# Reading a nanobody interface with a DUF3846 domain-containing protein

The target, a DUF3846 domain-containing protein from Pseudomonadota: MIGDKIIIPGESLDGIHLGENIDNIIGSLKKKYLVERAEGVVYLNNDEVLIGVEDDGFIYTVMCGKNFKGNYKNKLWAGMTVKDVLNNSNEQVAFGGCVVVDKIDGIGLPLPEGYDDFEKITDFLSLDFVFDYLSIFKKSF

The starting binder, a nanobody: QLQLVESGGGLVQAGGSMRLSCAASRNIDAYSMGWHRQAPGKQRELVAKINEDITYYADSVKGRFTISRDNTKNTVYLQMNSLKVEDTAVYYCAALNLLTVNDYWGQGTQVTVSS

Structure prediction before any mutation:
């Protein structure tokens, strides 16, 4: 249900489902959020939720920002630091420009440009670095 | 930062062919790659895109244009056949990260089709 603050890796964030067409849900979104659309991104309440949309309207990713009141199992949330990531996980890998932890497919923390590959998460990022967003995307493993 | 550089544009007579190339500065496996175009006074429109094995073409170019990619060279191609004057536009390469909302655009290459 749109607005439920629930995060399901590889499936949905805030009741917004990957693979859905934005045109099917845009009316419902406007009832709950300030909706702005720029190029291929739909913004809900500024950057509380960001929806990545292909040119044909299909949703390929949904992200939440630091003002979003949900988290994934108290393990992953927008606004967490590198230190938080290390404290909450045993394995961290770079995958497609995101940090993915503990082999949890379909959810990740977007990395800054230029830092999309590492052997250790601290190779390029300090412990106090803040991840602004949490992203869900199609599972691949 | 991912950089995209288009090449291969220029002047061609109607009925002719042209191949555009888009070289990426690094690996593009996680990206949906596409070609867009913008004719003078018109909005930019998607021409073709490729995501793994799946391709899409605008109706105006179906059967005439072919998008392909070479992962070993981080390069995407647009083969344009049976060109028409209405294909005249600046053609842009774009990369959309399927895991985030970031996209990247080249500076564009001019294609001019004369009658």
């Amino acid at each position: 249900m749109i607005g439920d603050k629930i995060i399901i890796p590889g499936e949905s964030l805030d009741g917004i489902h990957l693979g859905e067409n934005i045109d099917n849900i845009i009316g419902s979104l406007k009832k709950k959020y300030l909706v702005e659309r720029a190029e291929g991104v739909v913004y809900l309440n500024n950057d509380e939720v960001l929806i990545g949309v292909e040119d044909d309207g299909f949703i390929y990713t949904v992200m939440c920002g630091k003002n979003f009141k949900g988290n994934y199992k108290n393990k992953l949330w927008a606004g967490m630091t590198v230190k938080d990531v290390l404290n909450n996980s045993n394995e961290q890998v770079a995958f497609g420009g995101c940090v993915v932890v503990d082999k949890i497919d379909g959810i990740g923390l977007p990395l800054p440009e230029g830092y999309d590959d590492f052997e250790k998460i601290t190779d390029f990022l300090s412990l106090d670095f803040v991840f602004d967003y949490l992203s869900i995307f199609k599972k691949s493993f | 930062q991912l950089q995209l550089v288009e090449s291969g544009g220029g002047l061609v007579q109607a009925g002719g062919s042209m191949r555009l190339s888009c070289a990426a500065s690094r690996n593009i496996d996680a990206y949906s790659m596409g070609w867009h175009r913008q004719a003078p006074g018109k909005q930019r429109e998607l021409v073709a895109k490729i995501n793994e094995d799946i391709t899409y073409y605008a109706d105006s170019v179906k059967g005439r244009f072919t998008i392909s990619r070479d992962n070993t060279k981080n390069t995407v191609y647009l083969q344009m056949n049976s060109l028409k004057v209405e294909d005249t536009a600046v053609y842009y390469c774009a990369a959309l990260n399927l895991l985030t909302v970031n996209d990247y655009w080249g500076q564009g290459t001019q294609v001019t089709v004369s009658s």

Numbering is sequential along each chain, with no antibody scheme. The target's site combines strands carrying V41, L50, Y60, M63 and F95, a loop containing G96 and G97, and acidic residues including E54, D55, D56 and E113. The binder meets it mainly through CDR3, its third binding loop.

All structures, and all verdicts on whether binding rises, falls or holds, are computed rather than measured. Each trial makes one replacement in the running best, initially the starting binder.

## 1. L99P

Binder L99, in CDR3, touches target F95, G96, C98 and F137, and its backbone hydrogen-bonds to target S135. In which direction, if any, does L99P move binding?

Prediction: Downward. No reliable bound structure emerges. Proline restricts the backbone and lacks an amide hydrogen, so it may disrupt the bond to target S135. Leucine stays.

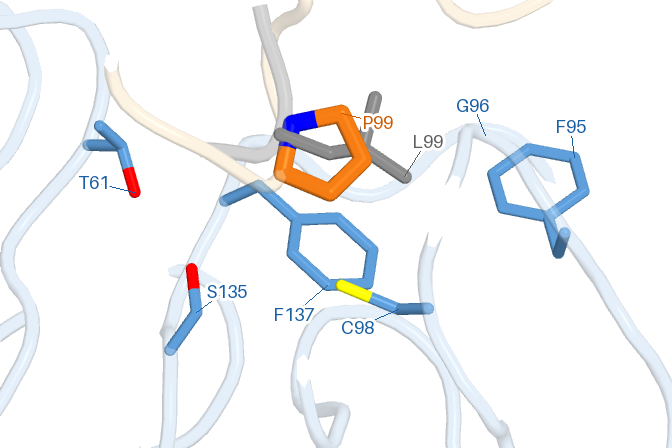
L99P beside target F95, G96, S135 and F137, with the old side chain gray, the new one orange and target residues blue. The close-ups each come from a single predicted structure, whose polar contacts are dashed; the discussion ignores those that don't recur across predictions.

## 2. L98I

Binder L98, also in CDR3, rests against target Y60. Does L98I enhance affinity over the running best?

Prediction: No, it diminishes it. The binder cannot be placed with confidence. Isoleucine branches closer to the backbone than leucine does, which may fit this loop poorly. The replacement is dropped.

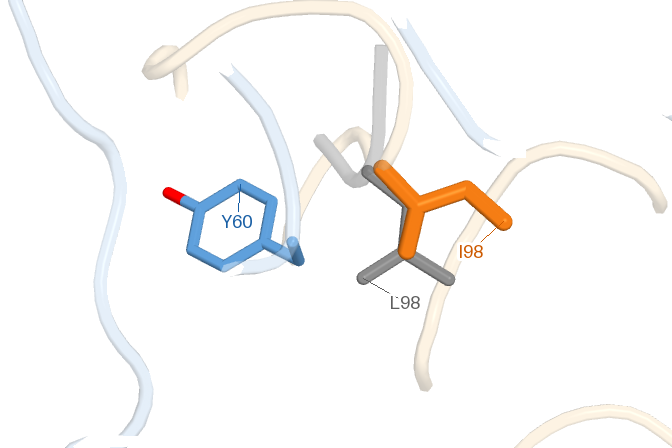
L98I beside target Y60.

## 3. V101M

In CDR3, binder V101 meets the hydrophobic target residues V41, L50 and M63. Is V101M beneficial, detrimental or neutral?

Prediction: Beneficial, by a large margin. Methionine keeps those partners and adds target I51, G52, Y60 and T61, while binder T100 shifts from target P110 to G97. The longer, flexible side chain probably fills space that valine leaves empty. V101M joins the running best.

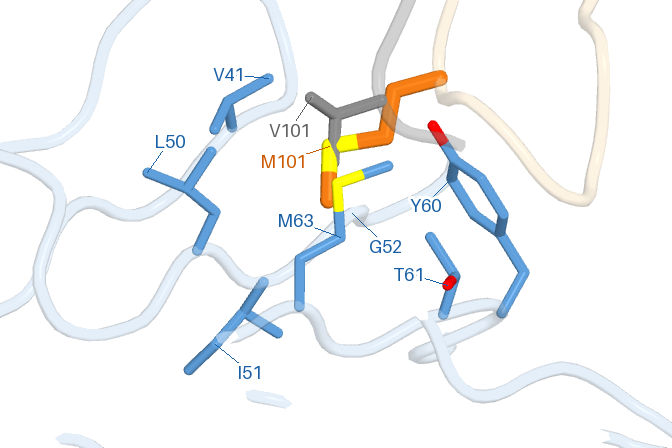
V101M among target V41, L50, I51, G52, Y60, T61 and M63.

## 4. L99M

Binder L99 lies against target F95, G96, C98 and F137. What would you expect L99M to do to binding strength?

Prediction: Probably nothing. Methionine loses target C98 but retains the other partners and the backbone bond to S135, apparently enough to substitute for leucine. The running best is unchanged.

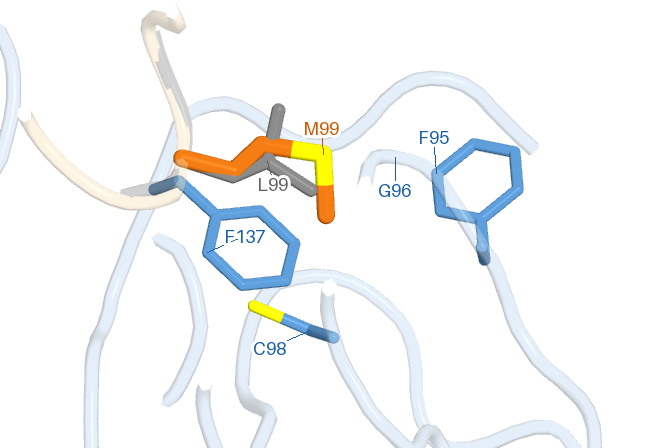
L99M beside target F95, G96, C98 and F137.

## 5. L98F

Binder L98 has target Y60 as its partner. Is L98F bad news for binding?

Prediction: No, neither good nor bad. Phenylalanine keeps target Y60 and also reaches E54. Since a ring is tolerated where isoleucine is not, shape near the backbone may matter more than size. Leucine remains.

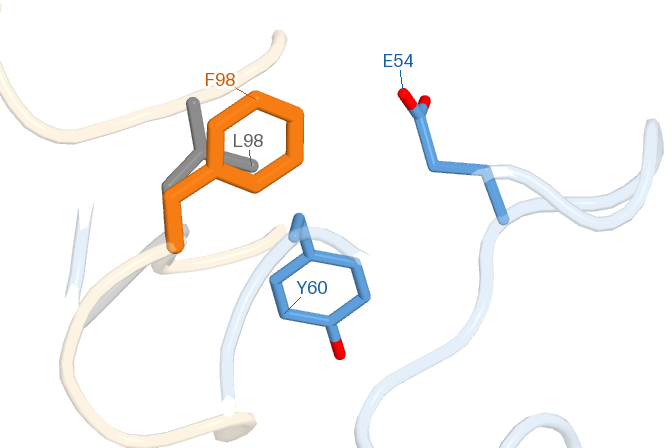
L98F beside target E54 and Y60.

## 6. M101L

Binder M101 spans target V41, L50, I51, G52, Y60, T61 and M63. Does M101L weaken binding?

Prediction: Yes, it does. Leucine misses target I51 and G52, as valine does, suggesting that methionine's reach matters. Elsewhere, binder T100 regains target P110, and binder D103 comes near target E39, where like charges may repel. Methionine stays.

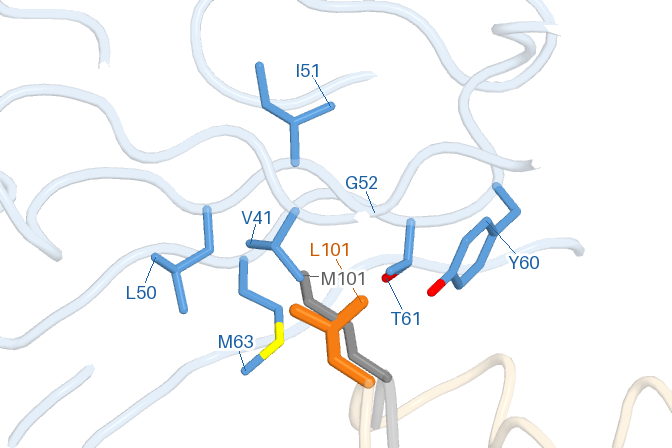
M101L among target V41, L50, I51, G52, Y60 and M63.

## 7. L99F

Binder L99 contacts two target rings, F95 and F137, along with G96 and C98. Which way, if either, does binding move with L99F?

Prediction: No directional change. Like methionine, phenylalanine gives up target C98 while preserving the rest, including the backbone bond. The extra aromatic ring seems to offer no net advantage, and leucine is retained.

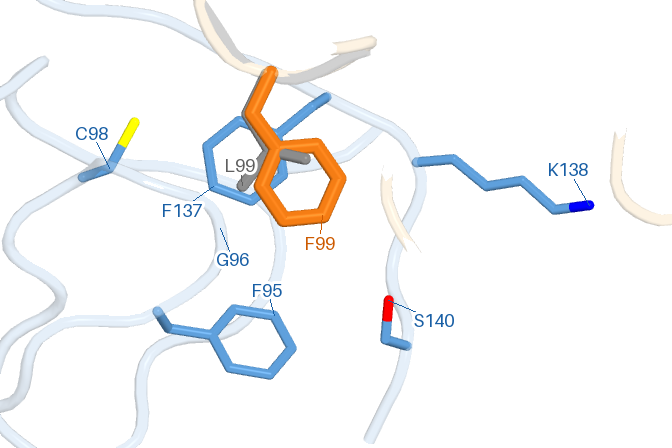
L99F beside target F95, G96, C98 and F137.

## 8. N97I

Binder N97, in CDR3, hydrogen-bonds to the backbone of target G96. Does the N97I variant show enhanced affinity?

Prediction: No, greatly diminished. Modelling gives no dependable complex. Isoleucine's side chain cannot form that hydrogen bond, so the loop probably loses a polar anchor. Asparagine stays.

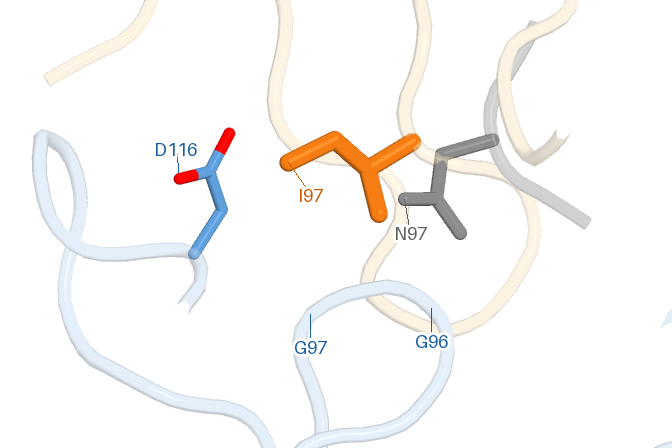
N97I near target G96, G97 and D116.

## 9. Y56K

Binder Y56, in CDR2, has no lasting contact with the target. Which label fits Y56K: beneficial, detrimental or neutral?

Prediction: Beneficial. Lysine forms a salt bridge with target D56, and among other shifts, binder K49 gains one with target D55. Positive charge likely suits this acidic loop. Y56K is carried forward with V101M.

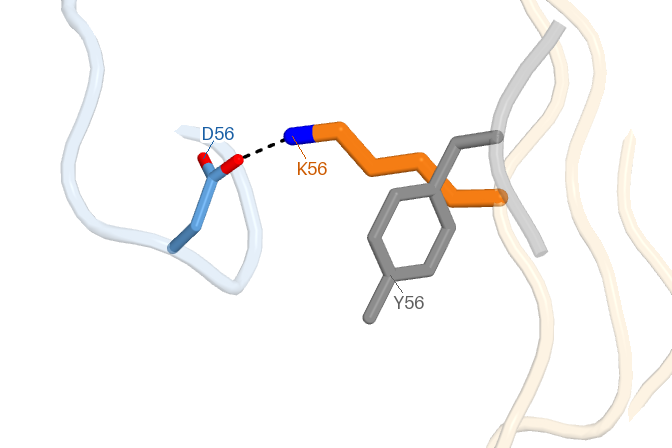
Y56K beside target D56.

## 10. E52D

Binder E52, in CDR2, forms a salt bridge with target K138. What, if anything, should E52D do to binding strength?

Prediction: Probably nothing. Aspartate is shorter but makes the same bridge, so either acid appears able to reach. Glutamate is kept.

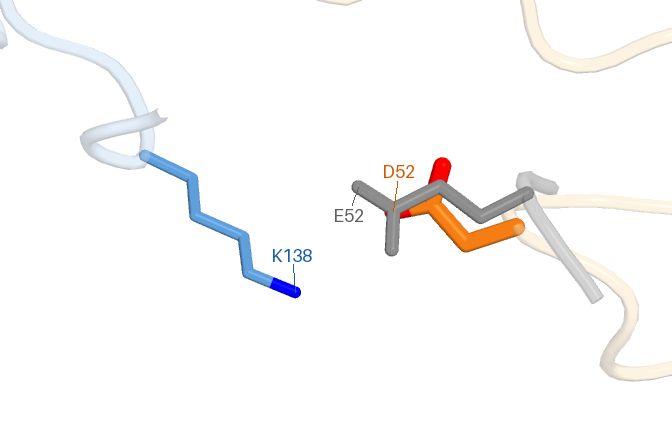
E52D beside target K138.

## 11. L96W

Binder L96, in CDR3, leans on target Y60. Is L96W bad news for the binder's hold?

Prediction: Yes, it is bad news. Despite its size, tryptophan only grazes target Y60. Its rigid double ring may be too bulky to settle where leucine sits. The running best stands.

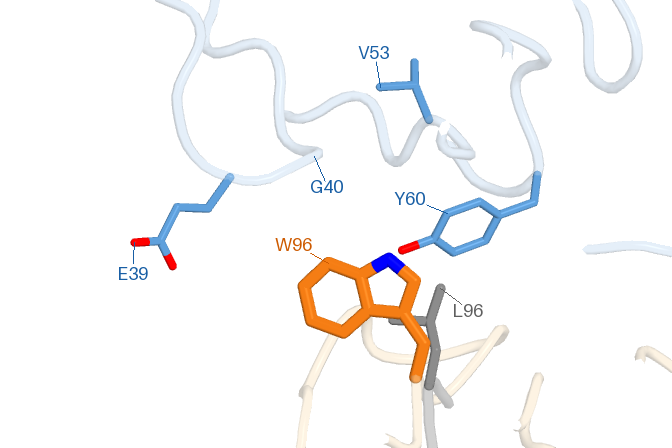
L96W near target E39, G40, V53 and Y60.

## 12. Y104L

At the end of CDR3, binder Y104 lies against target E113 and hydrogen-bonds to it. Does Y104L weaken binding?

Prediction: No, binding looks unaffected. Leucine makes no persistent target contact, and binder K56 switches its salt bridge from target D56 to D55. The tyrosine's hydrogen bond may be worth little, perhaps because water can replace it. With nothing gained, tyrosine stays.

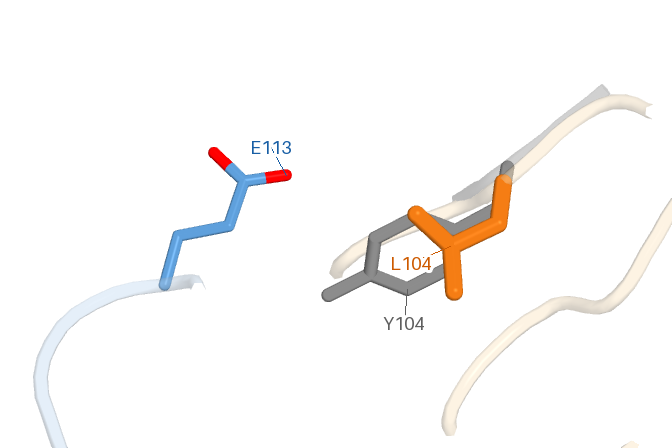
Y104L near target E113.

## 13. L99V

Binder L99 reaches target F95, G96, C98 and F137. Does L99V send binding upward, downward or neither?

Prediction: Downward. Valine keeps the backbone bond and every partner except target F95. Leucine, methionine and phenylalanine all reach that ring, so valine is probably too short. The replacement is set aside.

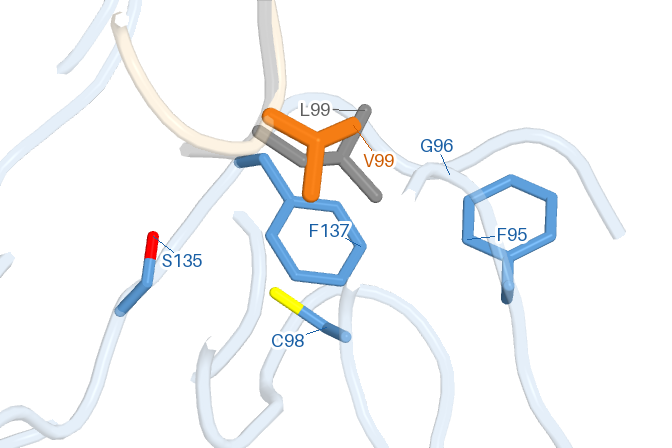
L99V beside target F95, G96, C98, S135 and F137.

## 14. T100W

Binder T100, in CDR3, sits against target G97 and P110. Does T100W enhance affinity over the running best?

Prediction: No, it diminishes it sharply. There is no trustworthy bound structure from which to read contacts, but tryptophan plausibly overcrowds a space suited to a small residue. Threonine remains.

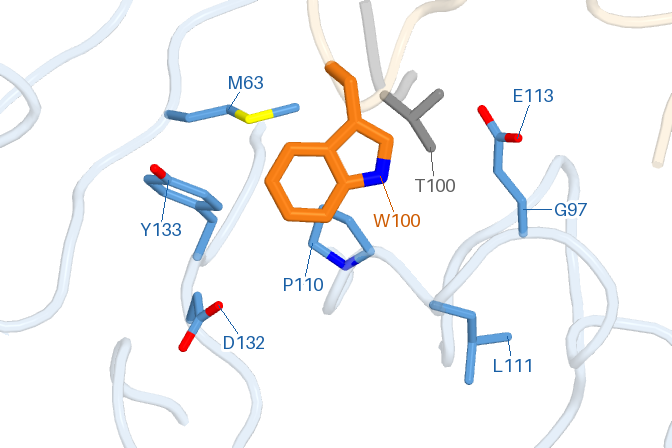
T100W laid onto the earlier design's pose, near target M63, G97, P110 and Y133.

## 15. A30V

Binder A30, in CDR1, touches target G96. Would you call A30V beneficial, detrimental or neutral?

Prediction: Beneficial. Valine keeps target G96 and adds F141, which binder L98 now touches too. Binder S32 and N51 gain hydrogen bonds to target E54, although binder K56 loses its salt bridge with target D56. A little more hydrophobic bulk may help seat the neighboring loops. A30V is kept.

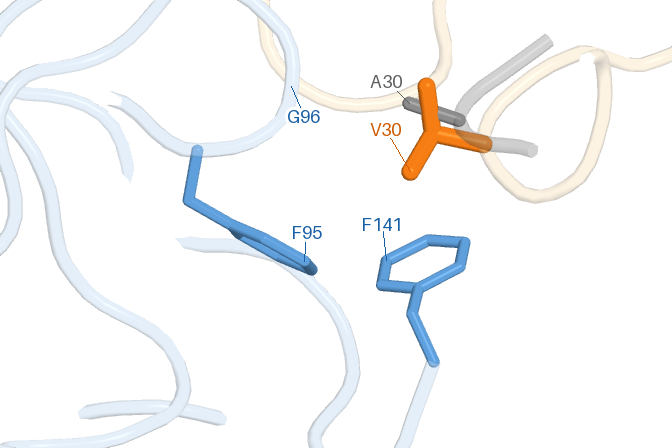
A30V beside target F95, G96 and F141.

## What this target wants

The best design overall combines A30V, Y56K and V101M, and is predicted to bind far better than the start, with a confidently modelled interface.

Its sequence: QLQLVESGGGLVQAGGSMRLSCAASRNIDVYSMGWHRQAPGKQRELVAKINEDITKYADSVKGRFTISRDNTKNTVYLQMNSLKVEDTAVYYCAALNLLTMNDYWGQGTQVTVSS

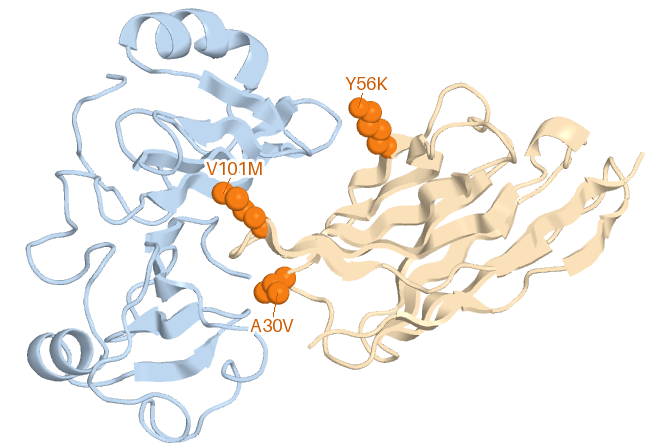
The final complex, with the target pale blue, the binder pale orange and side chains that differ from the start as orange spheres.

The predictions favor an interface carried by binder positions 96 to 101. They prefer long, flexible methionine at 101 against the target's strands, asparagine at 97 to bond with the target's backbone, and leucine at 96 beside target Y60. Leucine or phenylalanine serves at binder 98, while 99 accepts leucine, methionine or phenylalanine, all long enough to reach target F95. Small threonine suits binder 100.

Around that core, they favor valine at binder 30 near target F141, and lysine at binder 56 facing the acidic loop. Either acid serves at binder 52, and 104 tolerates leucine in place of tyrosine.

In the binder, the predictions argue against tryptophan at 96 or 100, isoleucine at 97 or 98, proline or valine at 99, and valine or leucine at 101. Hydrophobic character alone appears insufficient: length and branching must suit each position.